The target is a polyketide cyclase/dehydrase from Actinomycetes.

Target sequence: MQTWDGDGLDTFLDSLAEDFRGWEGVRAWHSLCYDLTLSAEHRPGGHVQLTWGIQDRAPSEEWHFATITVHAAGEDMRNLAAEIHTLIAGVAK

Starting nanobody, numbered sequentially along the chain: QVQLVESGGGSVQAGGSLRLSCAASGNTASFLLRGWFRQGPGKEREGVASIFSIIGSTYYTDSVKGRFTISQDNAKNTIYLQMNSLKPEDTAMYFCAGRLLGRDDYGDDYLYKYWGRGTQVTVSS

Folding the sequences together gives this model.
Amino acid sequence: MQTWDGDGLDTFLDSLAEDFRGWEGVRAWHSLCYDLTLSAEHRPGGHVQLTWGIQDRAPSEEWHFATITVHAAGEDMRNLAAEIHTLIAGVAK
Amino acid sequence: QVQLVESGGGSVQAGGSLRLSCAASGNTASFLLRGWFRQGPGKEREGVASIFSIIGSTYYTDSVKGRFTISQDNAKNTIYLQMNSLKPEDTAMYFCAGRLLGRDDYGDDYLYKYWGRGTQVTVSS
Repeated sequence: MQTWDGDGLDTFLDSLAEDFRGWEGVRAWHSLCYDLTLSAEHRPGGHVQLTWGIQDRAPSEEWHFATITVHAAGEDMRNLAAEIHTLIAGVAK
Repeated sequence: QVQLVESGGGSVQAGGSLRLSCAASGNTASFLLRGWFRQGPGKEREGVASIFSIIGSTYYTDSVKGRFTISQDNAKNTIYLQMNSLKPEDTAMYFCAGRLLGRDDYGDDYLYKYWGRGTQVTVSS
């Protein structure tokens, strides 16, 4: 097992923060093997709704987790991206 | 090697409280999801509580909502389960589990799953 490098999660979040004016539809990201997923919708009122998912591909033991978070477009999204970058950098050590 | 070690189990009377701890050792910085499962006599293992480390969001099975609280101390690589208002039906072996995102030898990421050996909780009437 080698250290995970984030598979571009931090850059995906940066791109959402750059588009603070909004976008149509759902933007999605996933880890290389789809075990971690993220989808993003820009909602009226300048908010981004993120849907996080953790999937279990092992057939005998399932542990799924899903949650929804809401962030103000712009600054809150930039702060989240920075937090994720810090997390990934700590993992790489 | 990643290891999860539970502690804090024991016997209590109904209405009592216990706090379980699960310390992680090894290269554990990338745990994305940690939680507690339990297996009661003659029952299948069931999820009890989970915490998503990135955001701090939690999940609880319905039978423990309002009574159990999962928390994490990332500086200690430890999660906790505070169990209040315990009932005899909470009697079970409690297991710590974690999902760790890593890379295999082929460069693909995997969300690896680790289990502790369990700690017994017994709640008497």

All structures and binding outcomes described here are computed predictions, not measurements.

## Design 1: G98A

G98A, in CDR3, leaves predicted affinity essentially unchanged. Glycine and alanine both only graze target W63, so the added methyl group finds little to engage. The starting nanobody remains the current lead.

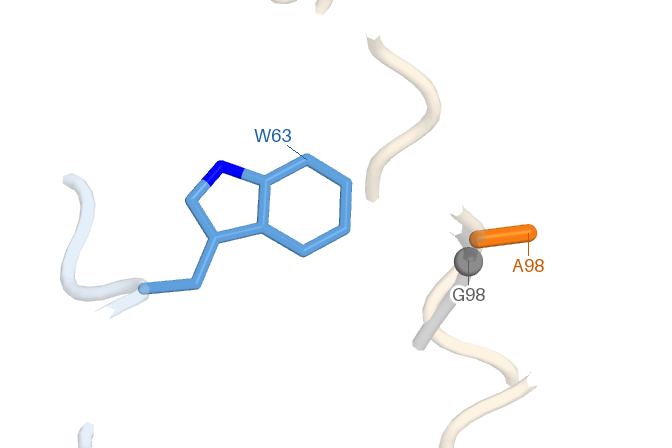
G98A beside target W63, with the old side chain in gray, the new one in orange and target residues in blue. These views use one predicted model apiece and draw its polar contacts as dashes; the text goes by what most predictions agree on, which may be fewer bonds.

## Design 2: L33F

With L33F in CDR1, the nanobody is predicted to bind more weakly. Leucine rests against target I54, W63 and F65, whereas the phenylalanine variant has no reliable pose. The rigid ring may be too bulky for this hydrophobic patch, and L33 is retained.

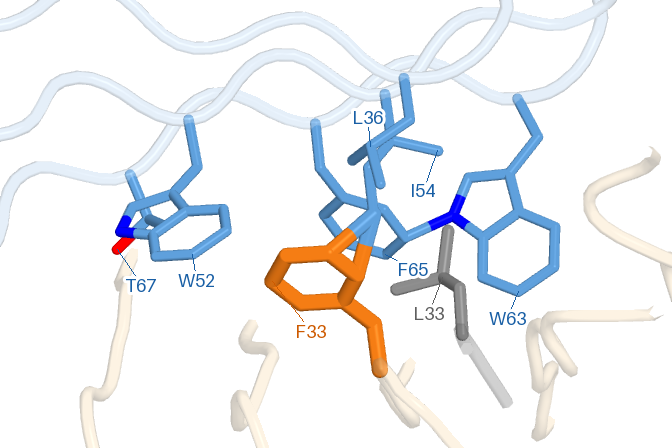
L33F with nearby target residues, including I54, W63 and F65.

## Design 3: G35T

The CDR1 substitution G35T has a neutral predicted effect. Glycine lies at the edge of target W63, and threonine only brushes W63 and D56. The pose shifts: binder L33, F37 and S50 lose their contacts with W63, while L33 reaches target D56, F37 reaches target A58, and binder R99 pairs with target D35. These changes may offset one another. The current lead stands.

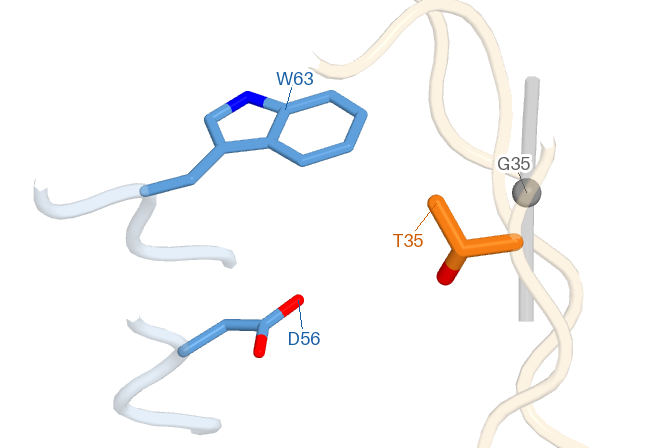
G35T near target D56 and W63.

## Design 4: F52A

F52A, in CDR2, is expected to reduce affinity sharply. The phenylalanine ring lies against target W52, I54 and F65, and with alanine the complex cannot be modelled confidently. A methyl group probably covers too little of this nonpolar surface. F52 is kept.

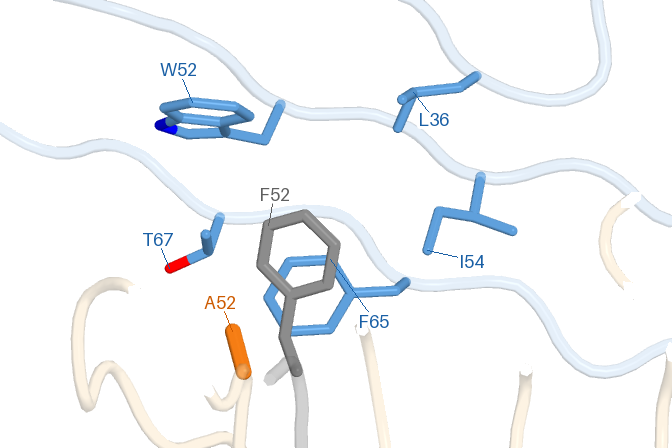
F52A with nearby target residues, including W52, I54 and F65.

## Design 5: Y112L

Y112L, in CDR3, is predicted to make the nanobody bind more tightly. Neither side chain touches the target consistently, so direct contacts do not explain the result. Elsewhere, binder L32 gains packing on target L36, binder L101 gains target L87, and binder I54 moves from L87 to target L80. Binder R103 lets go of target Q2 and D5. The substitution may act indirectly by reshaping the loop. This design becomes the current lead.

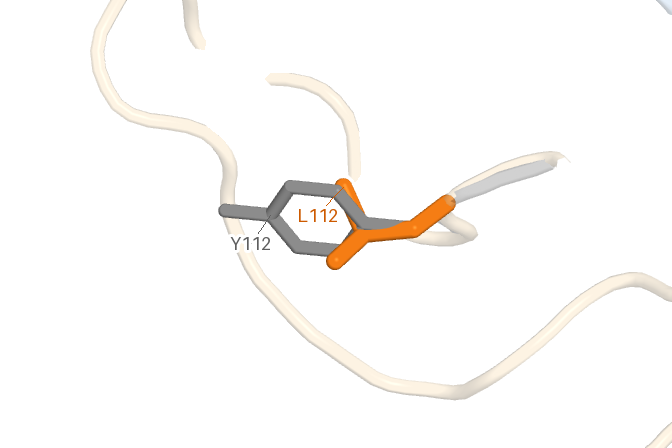
Y112L, with the old binder laid onto the new pose and no target residue close enough to draw.

## Design 6: R34S, F52G, R99K

Combining R34S in CDR1, F52G in CDR2 and R99K in CDR3 has a strongly negative predicted effect. In the current lead, R34 skims target W63, F52 contacts target W52, I54, F65 and T67, and R99 packs on target I54 and W63 while forming a salt bridge with D56. The variant yields no dependable pose. Loss of the ring at position 52 is a plausible cause, given F52A, but the substitutions are not separated here. None is carried forward.

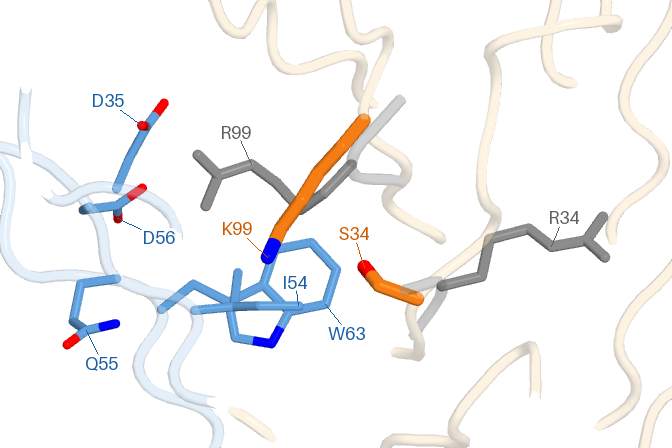
R99K and R34S, with the variant laid onto the earlier pose near target I54, D56 and W63.

## Design 7: T58N

T58N, in CDR2, is expected to reduce affinity. Threonine makes only marginal contact with target F65, and asparagine has no persistent partner. So small a change in contacts does not account for the result, although the β-branched threonine may help support the local strand. T58 stays.

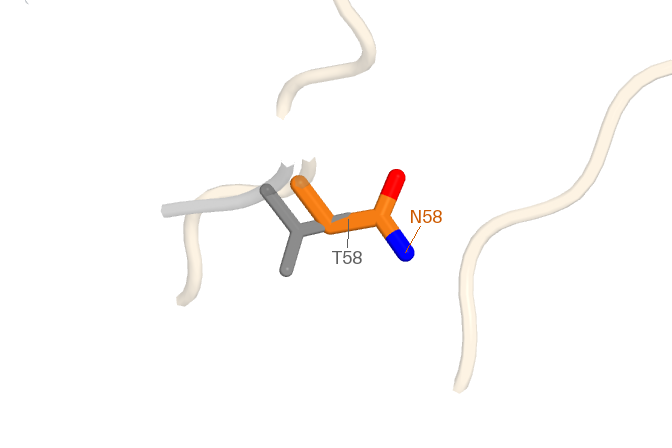
T58N, with no target residue close enough to draw.

## Design 8: D109Y

The predicted effect of D109Y, in CDR3, is positive. In the current lead, aspartate forms a salt bridge with target R57 but also sits near the like-charged target D35. Tyrosine instead packs against target G8, L9, W29, S31 and I88. It hydrogen-bonds to D10 and the L9 backbone, and its main chain bonds to that of target L32. Relief of repulsion and broader packing probably outweigh the lost salt bridge and the lost contact between binder L101 and target L87. This design is the new current lead.

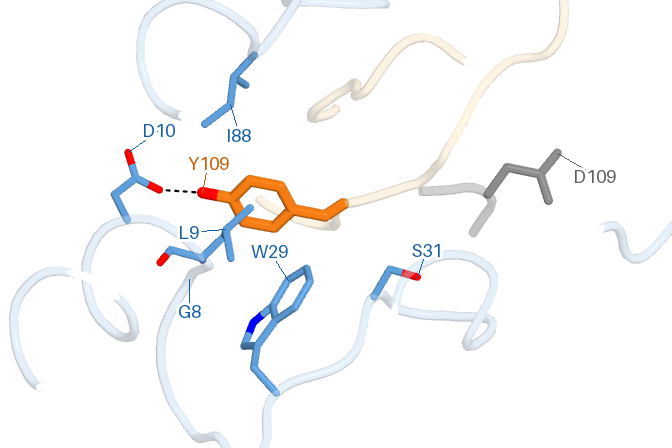
D109Y among target G8, L9, D10, W29, S31 and I88, with the old binder laid onto the new pose.

## Design 9: F52Y

The design carrying F52Y is predicted to bind much more weakly. Tyrosine keeps the contacts with target W52, F65 and T67 but loses target I54, as does binder L32. Binder I54 gives up target W52 and L80 for L87, and new packing by binder I55 and S57 apparently does not compensate. Together with F52A, this suggests a site that needs a large nonpolar group but accommodates an added hydroxyl poorly. Phenylalanine is retained.

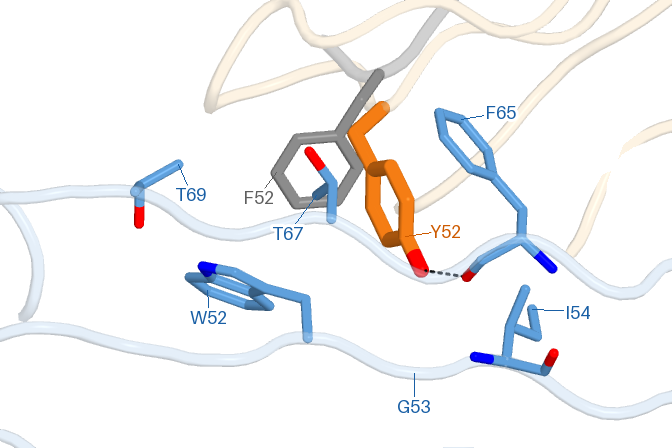
F52Y with nearby target residues, including W52, I54, F65 and T67.

## Design 10: S57G, Y59I, R103M

S57G and Y59I in CDR2, together with R103M in CDR3, are expected to reduce affinity. Glycine lacks the serine's hydrogen bond to target T67, while isoleucine preserves the tyrosine's packing on target F65. The main-chain hydrogen bonds from position 103 to target A89 and V91 disappear, leaving methionine in faint contact with I88 and V91. The lost hydrogen bonds may contribute, but no single substitution can be blamed. The current lead is unchanged.

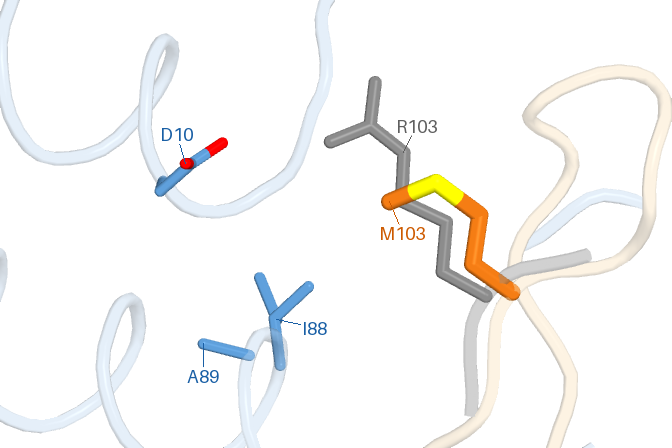
R103M near target D10, I88 and A89.

## Design 11: S57Q, Y59Q, R103S

With S57Q, Y59Q and R103S, predicted affinity stays about level. Q57 keeps the hydrogen bond to target T67 and adds one to the I68 backbone. Q59 still packs on target F65 and bonds to the A66 backbone. S103 loses the bonds to target A89 and V91, while binder W115 gains contact with target E62. The glutamines' reach to the target's main chain may balance the loss in CDR3. The set is not adopted.

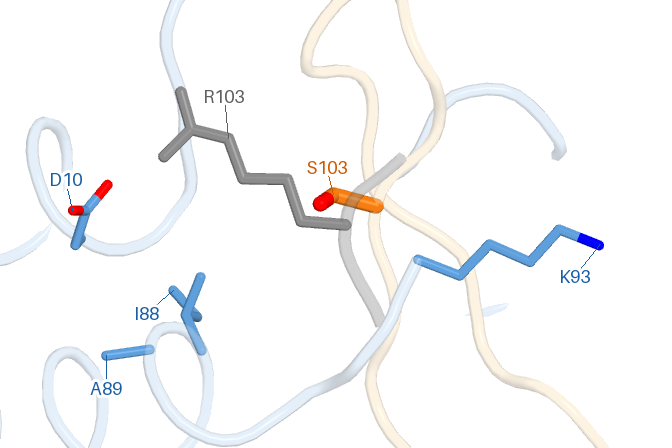
R103S near target D10, I88, A89 and K93.

## Design 12: R99K

On its own, R99K is expected to enhance affinity. Both residues pack on target W63 and hydrogen-bond to the Q55 backbone. Lysine gives up packing on target I54 but forms a salt bridge with D56, which arginine made in earlier designs and lacks in the current lead. Binder F37 and W115 also gain contact with target E62, while binder L111 loses target I54. The shorter side chain may position its charge better, and the result suggests that R99K was not the main liability in design 6. This variant takes over as the current lead.

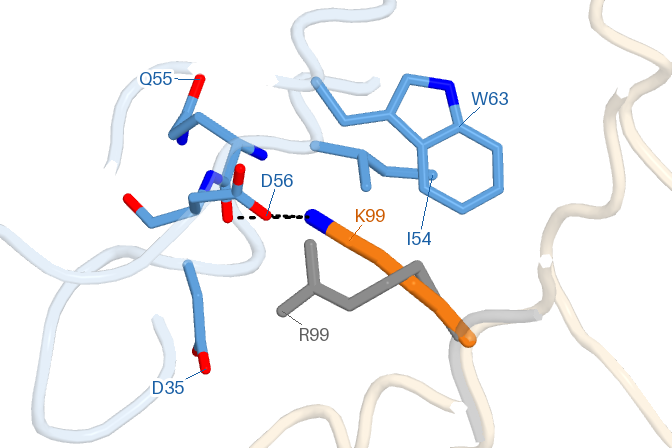
R99K with nearby target residues, including I54, Q55, D56 and W63.

## Design 13: R34M, I55G, D108Y

A design combining R34M in CDR1, I55G in CDR2 and D108Y in CDR3 is predicted to bind more tightly. Methionine, like arginine, scarcely reaches target W63, and glycine gives up the isoleucine's packing on target T69. Y108 keeps the aspartate's contact with target L32 and extends to G6 and D7. Binder S57 now packs on target T67, and the Y109 main chain switches its hydrogen bond from target L32 to D7. Replacing a negative charge with a ring beside this acidic loop could explain the gain, but D108Y is not tested alone. All three substitutions enter the current lead.

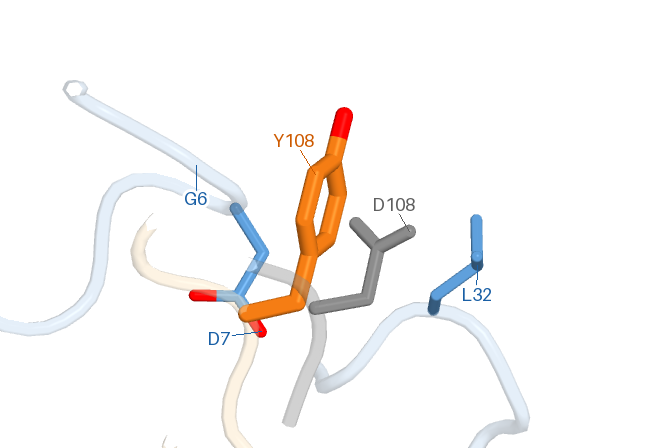
D108Y beside target G6, D7 and L32.

## Design 14: S57L, G102V, Y109A

For S57L in CDR2 with G102V and Y109A in CDR3, the predicted effect is strongly negative. Leucine trades the hydrogen bond to target T67 for wider packing on W52, T67 and T69, and valine loses the glycine's light contact with target I88. Alanine drops the tyrosine's interactions with target D7, L9 and D10, making only a main-chain bond to W4. The pose shifts, and despite new contacts elsewhere, binder L33 and F52 both leave target F65. Removing Y109 may contribute, but its share is unresolved. The current lead is kept.

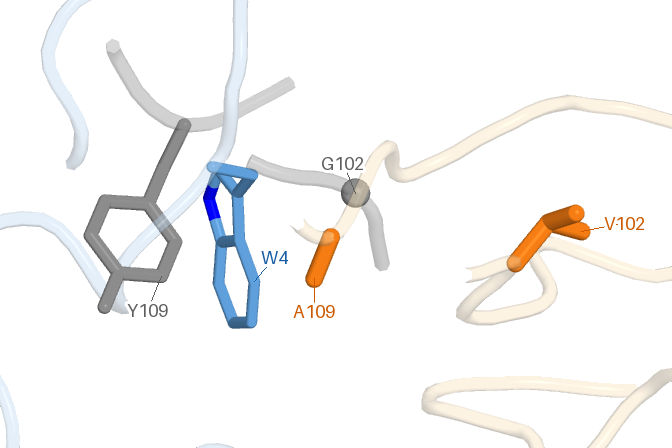
Y109A and G102V with target W4, the old binder laid onto the new pose.

## Design 15: S57A

S57A makes no appreciable difference to predicted affinity. Alanine loses the serine's hydrogen bond and packing with target T67, and only grazes T67 and F65. That bond therefore appears dispensable in this background, which argues against its loss alone explaining designs 10 and 14. S57 remains in the current lead.

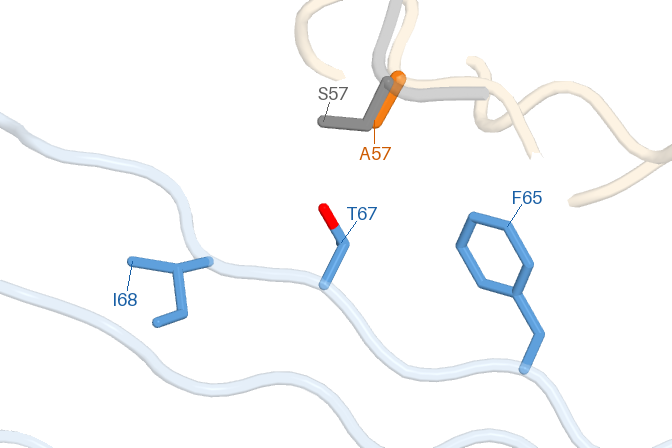
S57A near target F65, T67 and I68.

## Design 16: G35L

G35L is expected to reduce affinity greatly. Leucine packs on target W63, which glycine hardly reaches, but binder L33 and S50 lose their contacts with that ring. The salt bridge between binder R45 and target E62 also breaks. Threonine disturbed W63 contacts too, at no net predicted cost, so the larger leucine may crowd the site beyond what an adjusted pose can absorb. G35 is retained.

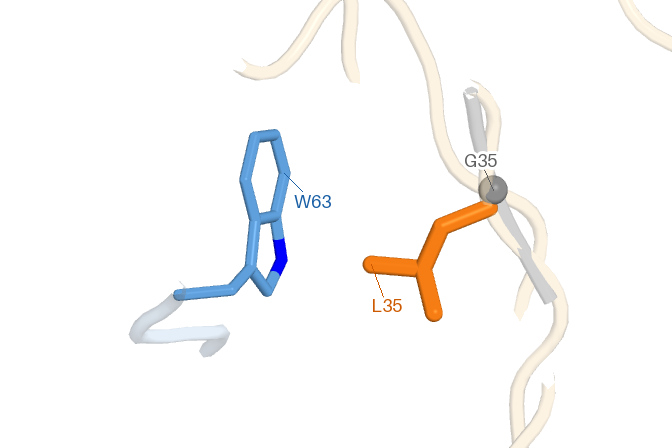
G35L beside target W63.

## Design 17: G98K

Predicted affinity is much the same with G98K. Lysine, like glycine and alanine, remains at the margin of target W63, suggesting that side chains here contribute little to the interface. The current lead does not change.

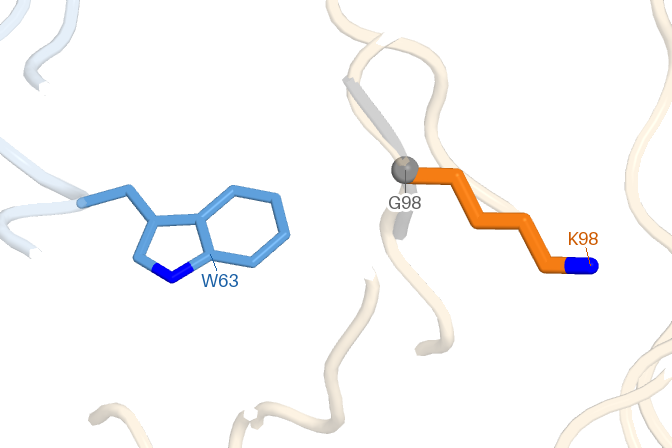
G98K near target W63.

## Final design and target preferences

Design 13 is the best overall and is predicted to bind far more tightly than the starting nanobody, with a confidently modelled interface. It carries R34M, I55G, R99K, D108Y, D109Y and Y112L.

Final sequence: QVQLVESGGGSVQAGGSLRLSCAASGNTASFLLMGWFRQGPGKEREGVASIFSIGGSTYYTDSVKGRFTISQDNAKNTIYLQMNSLKPEDTAMYFCAGKLLGRDDYGYYYLLKYWGRGTQVTVSS

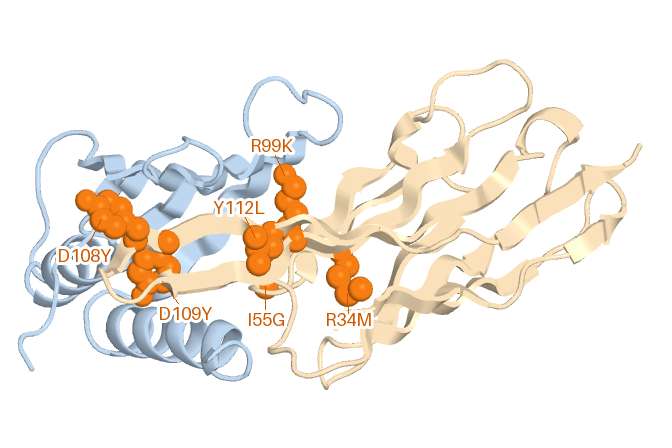
The final complex, with the target in pale blue, the binder in pale orange and side chains that differ from the start as orange spheres.

The predictions favor a close nonpolar fit to target W52, I54, W63 and F65, supplied chiefly by binder L33 and F52, with binder I54 extending to target L80 and L87. Binder F37, S50 and A97 surround target W63, and a glycine at binder position 35 appears to leave that ring room.

In CDR3, the predictions favor lysine at 99 facing target D56, tyrosine at 109 against target L9 and D10, and leucine at 112, whose role seems indirect. Tyrosine at 108 is supported only in combination. Binder R45, R103 and K113 also pair with acidic target residues in the final model, though none is tested alone. Position 98 tolerates both small and long side chains, and position 57 tolerates alanine.

The predictions disfavor shrinking or hydroxylating binder F52, and placing phenylalanine at 33, leucine at 35 or asparagine at 58. At 109, beside the target's acidic residues, they also count against keeping aspartate in place of tyrosine.